# Mutations in a nanobody designed against a bacterial Roadblock/LAMTOR2 domain

A binder at this site had to cover aromatic and aliphatic side chains interspersed with charges of both signs, without stranding those charges away from water or a partner. The target was a bacterial Roadblock/LAMTOR2 domain-containing protein, and the binder was a nanobody (VHH). All structures and binding changes were computed; none came from the laboratory.

Target sequence: MYDEVHEILYELDRSKGVLGSLVVSEDGMLIASDLKVDMDEEVVAALGATIVRRFREALSRIGGDPFIEGFIEASGGNLLFSQAGPNVLIVLTERGINIGFARLKIEEARRKIEEVLK

Starting nanobody: DVQLVESGGGLVQPGGSLRLSCAYSGSITRVRAMDWYRQAPGKERELVAGIRTYGSKFADSTNYADSVKGRFTISRDSAKNTVYLQMNSLKPEDTAVYYCNADAYVSTEEEEYWGQGTQVTVSS

A model of the two together, with the target as the first chain:
């Protein structure tokens, strides 16, 4: 039987310009990954969890609601974060992709992941 | 340039065994998924078995068509760039051309590849 969460990542990662994706728990535990690039999955997961924790801390200081999503654009590509229940979907993309289309595909994957990991 | 080459087919008596191999080569950076399909004369090509690779920290996952569960085993040897189909307790209805199929990344593009097929004939 195939792993459902990994299969959702595979579908998401078929989108042009997506370099890979991961699902990480709040404490940085790697739940699933599909990286097209040569990067250490656990290192990316730990860094992503740290970034999301910092987002949450910043939002708390300004009276913000729970973290929903985040976006980081850098010269080497983009990093997108989306809350999926207690977990976070992290997506790496090339620079210059259609961000609107990417966010639609990410939302589809987020909903499926939240359903599977209920 | 990517190639999938099947081998190991042949003629075998009912109850016998065969091991098919699918070797892949070329500009593949990663193989994500490999499947074995088969097609008997006058029938549609059907999925037989599949294997998925889920990164370095997760075990491979496998799936089988109901008609072959318990008789066929899919496995891989990544060092040899090869996927195997061990076929035991073969029946006449297993007679078909067997094809391997791969979803693989070439750079960051995902593409699907097919082998040419290998004939398996189960007959007394």
């Amino acid at each position: 039987m195939y792993d459902e969460v990994h299969e959702i990542l595979y579908e998401l990662d078929r989108s042009k310009g997506v370099l890979g994706s991961l699902v990480v728990s709040e404490d940085g535990m790697l739940i699933a990954s599909d990286l097209k690039v040569d990067m250490d999955e656990e290192v990316v997961a730990a860094l992503g969890a740290t970034i999301v924790r910092r987002f949450r801390e910043a939002l708390s200081r300004i009276g913000g609601d729970p973290f929903i999503e985040g976006f980081i654009e850098a010269s080497g590509g983009n990093l997108l974060f989306s809350q999926a229940g207690p977990n976070v979907l992290i997506v790496l993309t090339e620079r210059g992709i259609n961000i609107g289309f990417a966010r639609l595909k990410i939302e589809e994957a987020r909903r499926k992941i939240e359903e599977v990991l209920k | 340039d990517v190639q999938l080459v099947e081998s190991g087919g042949g003629l075998v008596q009912p109850g016998g065994s065969l091991r098919l191999s699918c070797a892949y080569s070329g500009s593949i950076t990663r193989v994500r998924a490999m499947d074995w399909y088969r097609q008997a004369p006058g029938k549609e090509r059907e999925l037989v078995a599949g294997i998925r690779t889920y990164g370095s920290k997760f075990a491979d996952s496998t799936n089988y068509a109901d008609s072959v569960k318990g008789r066929f085993t899919i496995s891989r040897d990544s060092a040899k760039n090869t996927v195997y189909l061990q076929m035991n307790s073969l029946k006449p209805e297993d007679t078909a051309v067997y094809y391997c199929n791969a979803d693989a990344y070439v750079s960051t593009e995902e593409e699907e590849y097919w082998g040419q097929g290998t004939q398996v004939t189960v007959s007394s």

Residues were numbered sequentially along each chain, not by an antibody scheme. All mutations were in the nanobody, and each variant was compared with its parent sequence, the best design up to that point.

## R30S/G50F

R30S/G50F was predicted to lower binding and was discarded. In CDR1, S30 gave up the arginine's salt bridge to target D34, which binder R32 took over while coming close to the like charge of target K36. In CDR2, F50 rested against target Y2, but binder R52 lost its hold on that tyrosine and binder Y54 lost its hydrogen bond to the target D3 backbone. Either mutation could have been responsible.

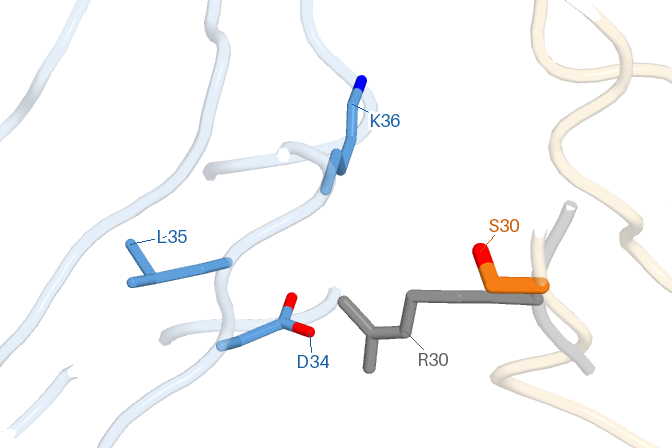
R30S near target D34, L35 and K36, with the old side chain in gray, the new one in orange and target residues in blue. Each close-up shows one of several predicted models, with close polar atoms joined by dashes; a bond that most other predictions lack is treated as absent in the text.

## E110D

The binder bearing E110D was expected to hold the target better than its parent did. The CDR3 glutamate had lain along target R14 and formed a salt bridge with it; aspartate kept only the salt bridge. The shorter acid may have paired at a smaller cost in flexibility, although the contacts alone did not explain the gain. E110D was carried forward.

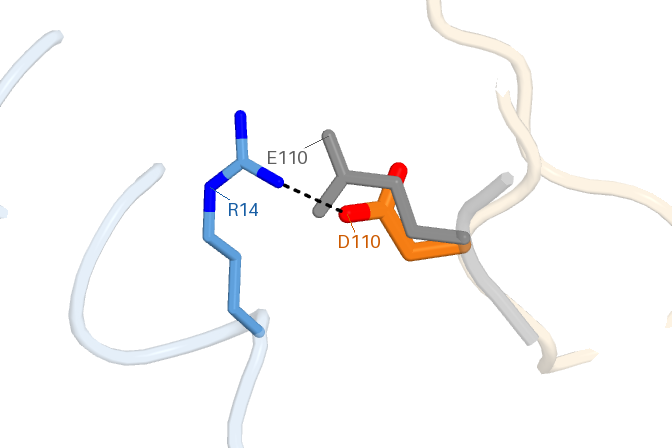
E110D beside target R14.

## K57I

In the model, K57I appeared to leave the nanobody worse at binding. The CDR2 lysine had formed a salt bridge with target E42, whereas isoleucine made only nonpolar contact with target L30 and E42. Covering a carboxylate without offering a polar partner probably cost more than the added packing returned. The parent was retained.

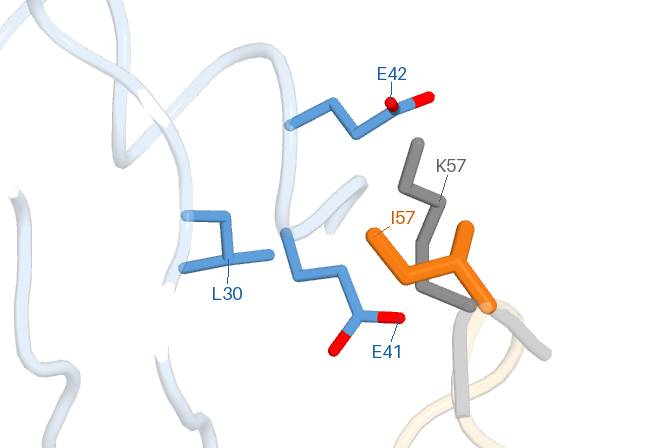
K57I with target L30, E41 and E42.

## R32K/S107G

R32K/S107G raised predicted binding and became the parent sequence. In CDR1, K32 lay against target Y10 as the arginine had, with its charge near target R14. In CDR3, G107 only grazed target K36, like the serine before it. The main changes were indirect: binder R30 gained a hydrogen bond to the target L35 backbone, and binder T108 shifted from target L19 to K36. Glycine may have let the loop settle differently, but the two mutations were not separated.

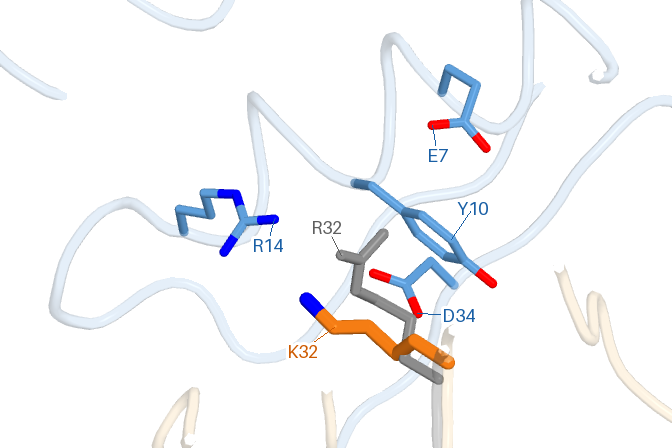
R32K among target E7, Y10, R14 and D34.

## K32R/T53V/S56P/K57S

The variant bearing K32R/T53V/S56P/K57S was modelled to bind better than its parent. The restored R32 still lay against target Y10, and V53 kept the threonine's backbone hydrogen bond to that residue. Further along CDR2, P56 met target E41, where serine had made no lasting contact. S57 exchanged the lysine's salt bridge with target E42 for hydrogen bonds to both E41 and E42, including a backbone bond to E41. Binder T108 also regained target L19.

A stiffer loop presenting a small hydrogen-bond donor plausibly suited this acidic patch, although no single mutation could be credited. All four were carried forward.

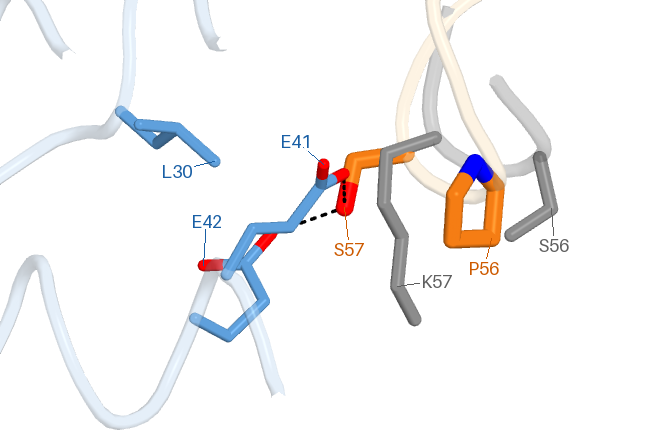
K57S and S56P with target L30, E41 and E42.

## R52Y

R52Y appeared to make the nanobody a poorer binder in the prediction and was not kept. The CDR2 arginine had hydrogen-bonded to target Y2. Tyrosine bonded to the target M1 backbone instead and lay against M1 and Y2, while binder R32, A33 and Y54 also gathered around Y2. However, binder V53 and Y54 lost their contacts with target Y10, and Y54 its hydrogen bond to target E7. Extra contact at the target's N terminus seemed to come at the expense of the adjoining helix.

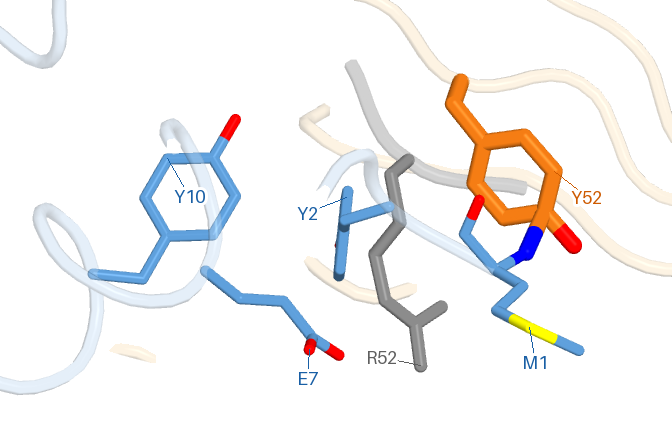
R52Y with target M1, Y2, E7 and Y10.

## G50R/D110Y

G50R/D110Y reduced computed binding, so the parent stood. Binder D110, which by this stage paired with target K36, gave way to a tyrosine that leaned on target R14 without a salt bridge. R50 found no stable partner. Binder S61 gained a hydrogen bond to target D3, but binder R52 left target Y2 and binder R30 lost its bond to the target L35 backbone. R52 had also been displaced in the G50F variant, suggesting that bulk at position 50 crowded it.

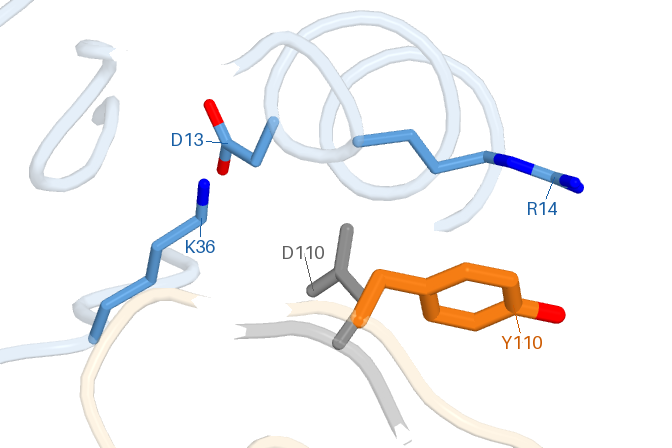
D110Y near target D13, R14 and K36.

## D35P/G107E

The nanobody bearing D35P/G107E was predicted to bind far worse than the parent and was dropped. Binder D35 had only brushed target Y2, and proline made no lasting contact; E107 remained as marginal to target K36 as glycine had been. Binder R52 lost its hydrogen bond to target Y2, and binder S61 its contact there. These changes seemed small for so large an effect, and proline may have distorted the strand at the end of CDR1.

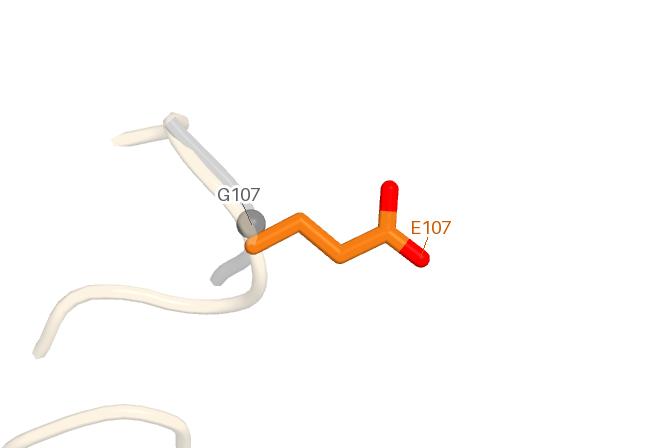
G107E, with no target residue near enough to be drawn.

## V53L

In the model, V53L left binding about the same. Leucine preserved the hydrogen bond to target Y10, consistent with a backbone contact that depended little on the side chain. The parent kept V53.

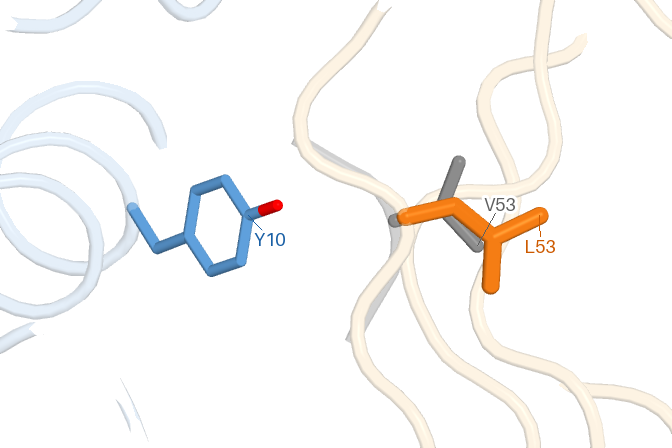
V53L beside target Y10.

## R32L/F58Y

R32L/F58Y sharply lowered predicted binding and was rejected. L32 still touched target Y10 and removed the like-charge approach to target R14. Y58 occupied the phenylalanine's CDR2 site against target H6, L30, I31 and A32. However, binder S57 lost its backbone bond and packing with target E41, and binder R30 its bond to the target L35 backbone. The added hydroxyl may have nudged the loop out of a close fit, though R32L could also have contributed.

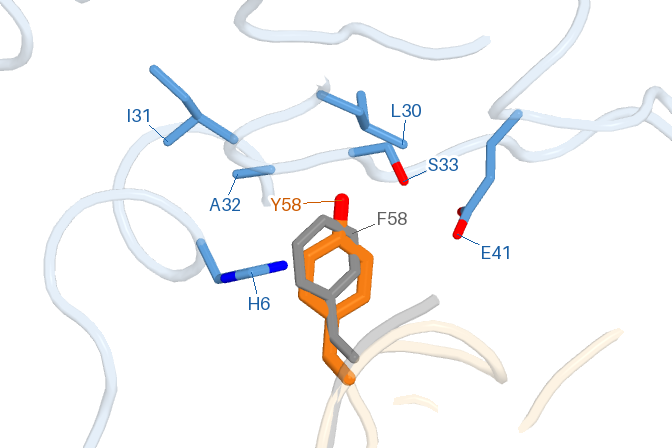
F58Y among target H6, L30, I31, A32, S33 and E41.

## T108D

The binder bearing T108D was expected to hold the target less well than the parent, which was retained. The CDR3 threonine had nestled against target L19 and K36, with a backbone hydrogen bond to K36. Aspartate lost these contacts and sat near target E94. A charge beside a leucine and another acid was probably unfavorable on both counts.

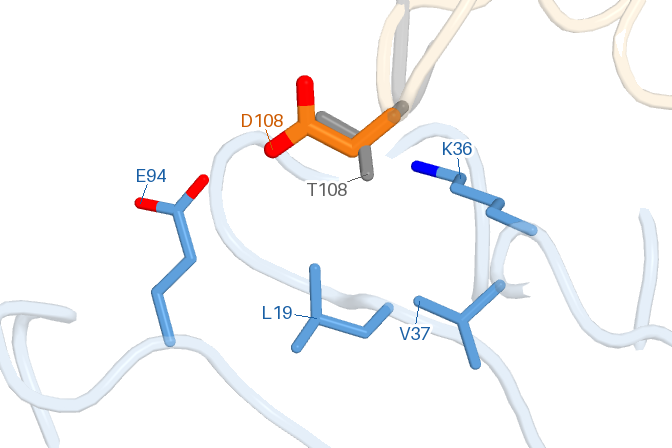
T108D with target L19, K36, V37 and E94.

## P56V/F58Y/G107N/D110E

P56V/F58Y/G107N/D110E appeared to leave the modelled nanobody far worse at binding and was not adopted. V56 scarcely reached target E41, and N107 had no steady partner. Y58 stayed in its site and added hydrogen bonds to the backbone of target L30, I31 and A32. E110 left target K36 for target R14 and Y10, while binder R32 paired with target E7 and binder Y105 reached target L35.

Against these gains, binder V53 and Y54 lost target Y10, and binder S57 no longer rested on target E41. The new polar contacts apparently did not make up for a displaced CDR2. Both F58Y variants fared poorly, but neither isolated that mutation.

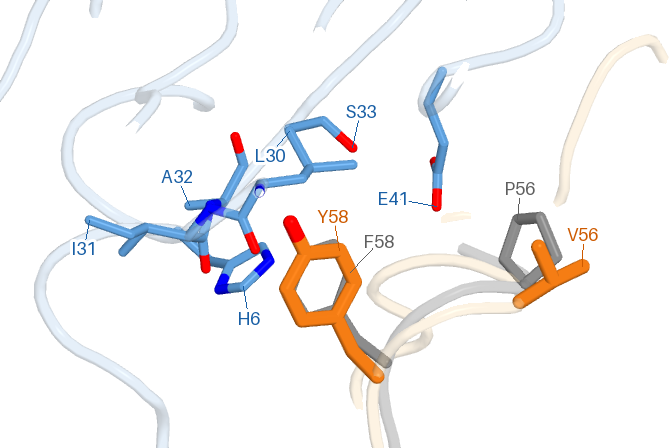
F58Y and P56V with target H6, L30, I31, A32, S33 and E41.

## R32Y/D35Y/G55S/G107R

R32Y/D35Y/G55S/G107R greatly reduced predicted binding and was set aside. In the parent, binder R32 had lain against target Y10, while binder D35, G55 and G107 had only skimmed target Y2, E41 and K36, respectively. The variant could not be placed reliably on the target, so its contacts offered no explanation.

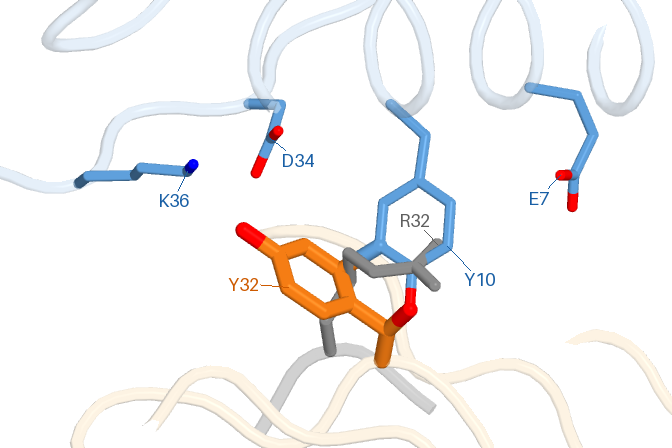
R32Y with target E7, Y10, D34 and K36.

## G55T/S57I/Y105D/D110P

The variant bearing G55T/S57I/Y105D/D110P was computed to bind far worse than the parent and was discarded. Its binding orientation was uncertain. Besides replacing the CDR2 glycine, the mutations removed the side chains that had hydrogen-bonded to target E41 and E42 (binder S57), hydrogen-bonded to target D34 (binder Y105) and paired with target K36 (binder D110). Losing these polar anchors together was a plausible cause.

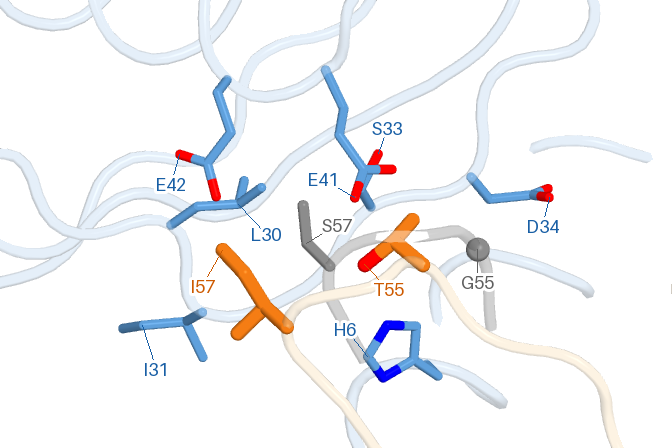
S57I and G55T, with the variant overlaid on the earlier design's pose, near target H6, L30, I31, S33, D34, E41 and E42.

## G50I/G55H

In the prediction, G50I/G55H left the nanobody much worse at binding, and the parent was kept. The two CDR2 glycines had made only glancing contact with target Y2 and E41, respectively, and no dependable complex emerged once they were replaced. They may have supplied space or backbone conformations unavailable to larger residues.

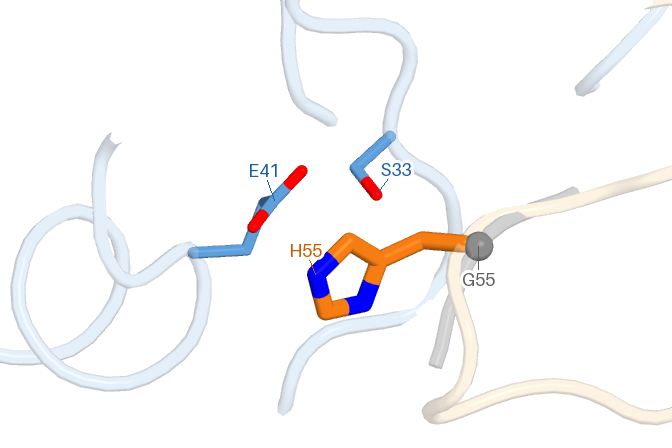
G55H near target S33 and E41.

## Final design and preferences of the site

The best design came from the K32R/T53V/S56P/K57S variant and differed from the start by T53V/S56P/K57S/S107G/E110D. Its interface was modelled with confidence, and its predicted binding was far better than that of the starting nanobody.

Final nanobody: DVQLVESGGGLVQPGGSLRLSCAYSGSITRVRAMDWYRQAPGKERELVAGIRVYGPSFADSTNYADSVKGRFTISRDSAKNTVYLQMNSLKPEDTAVYYCNADAYVGTEDEEYWGQGTQVTVSS

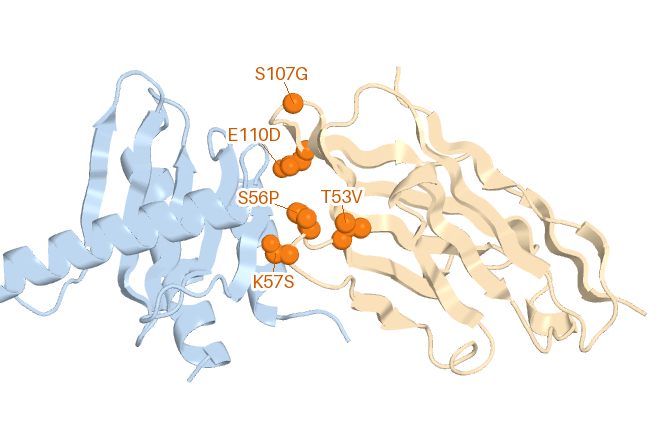
The final complex, with the target in pale blue, the binder in pale orange and side chains differing from the start as orange spheres.

The predictions favored an interface centered on CDR2. Binder R52 engaged target Y2, supported by framework S61 and N63. Binder Y54 spanned target D3, H6, E7 and Y10, and binder F58 offered a nonpolar ring to target H6, L30, I31 and A32. Position 53 bonded through its backbone and accepted valine or leucine. At target E41 and E42, the favored combination was proline at position 56 with a small hydrogen-bonding serine at 57.

Around target D34 and K36, the predictions favored complementary charges from binder R30 and D110, with Y105 as a hydrogen-bonding aromatic and T108 as a small neutral residue reaching target L19. Arginine or lysine at position 32 was tolerated against target Y10, despite nearby target R14.

The predictions argued against isoleucine at position 57, aspartate at 108 and tyrosine at 52. They also disfavored tyrosine at 58 and replacement of G50, G55, G107 or D35, although those changes were tested only in combinations. New contacts were not favored when they came at the cost of CDR2's existing hold on target Y2, Y10 or E41.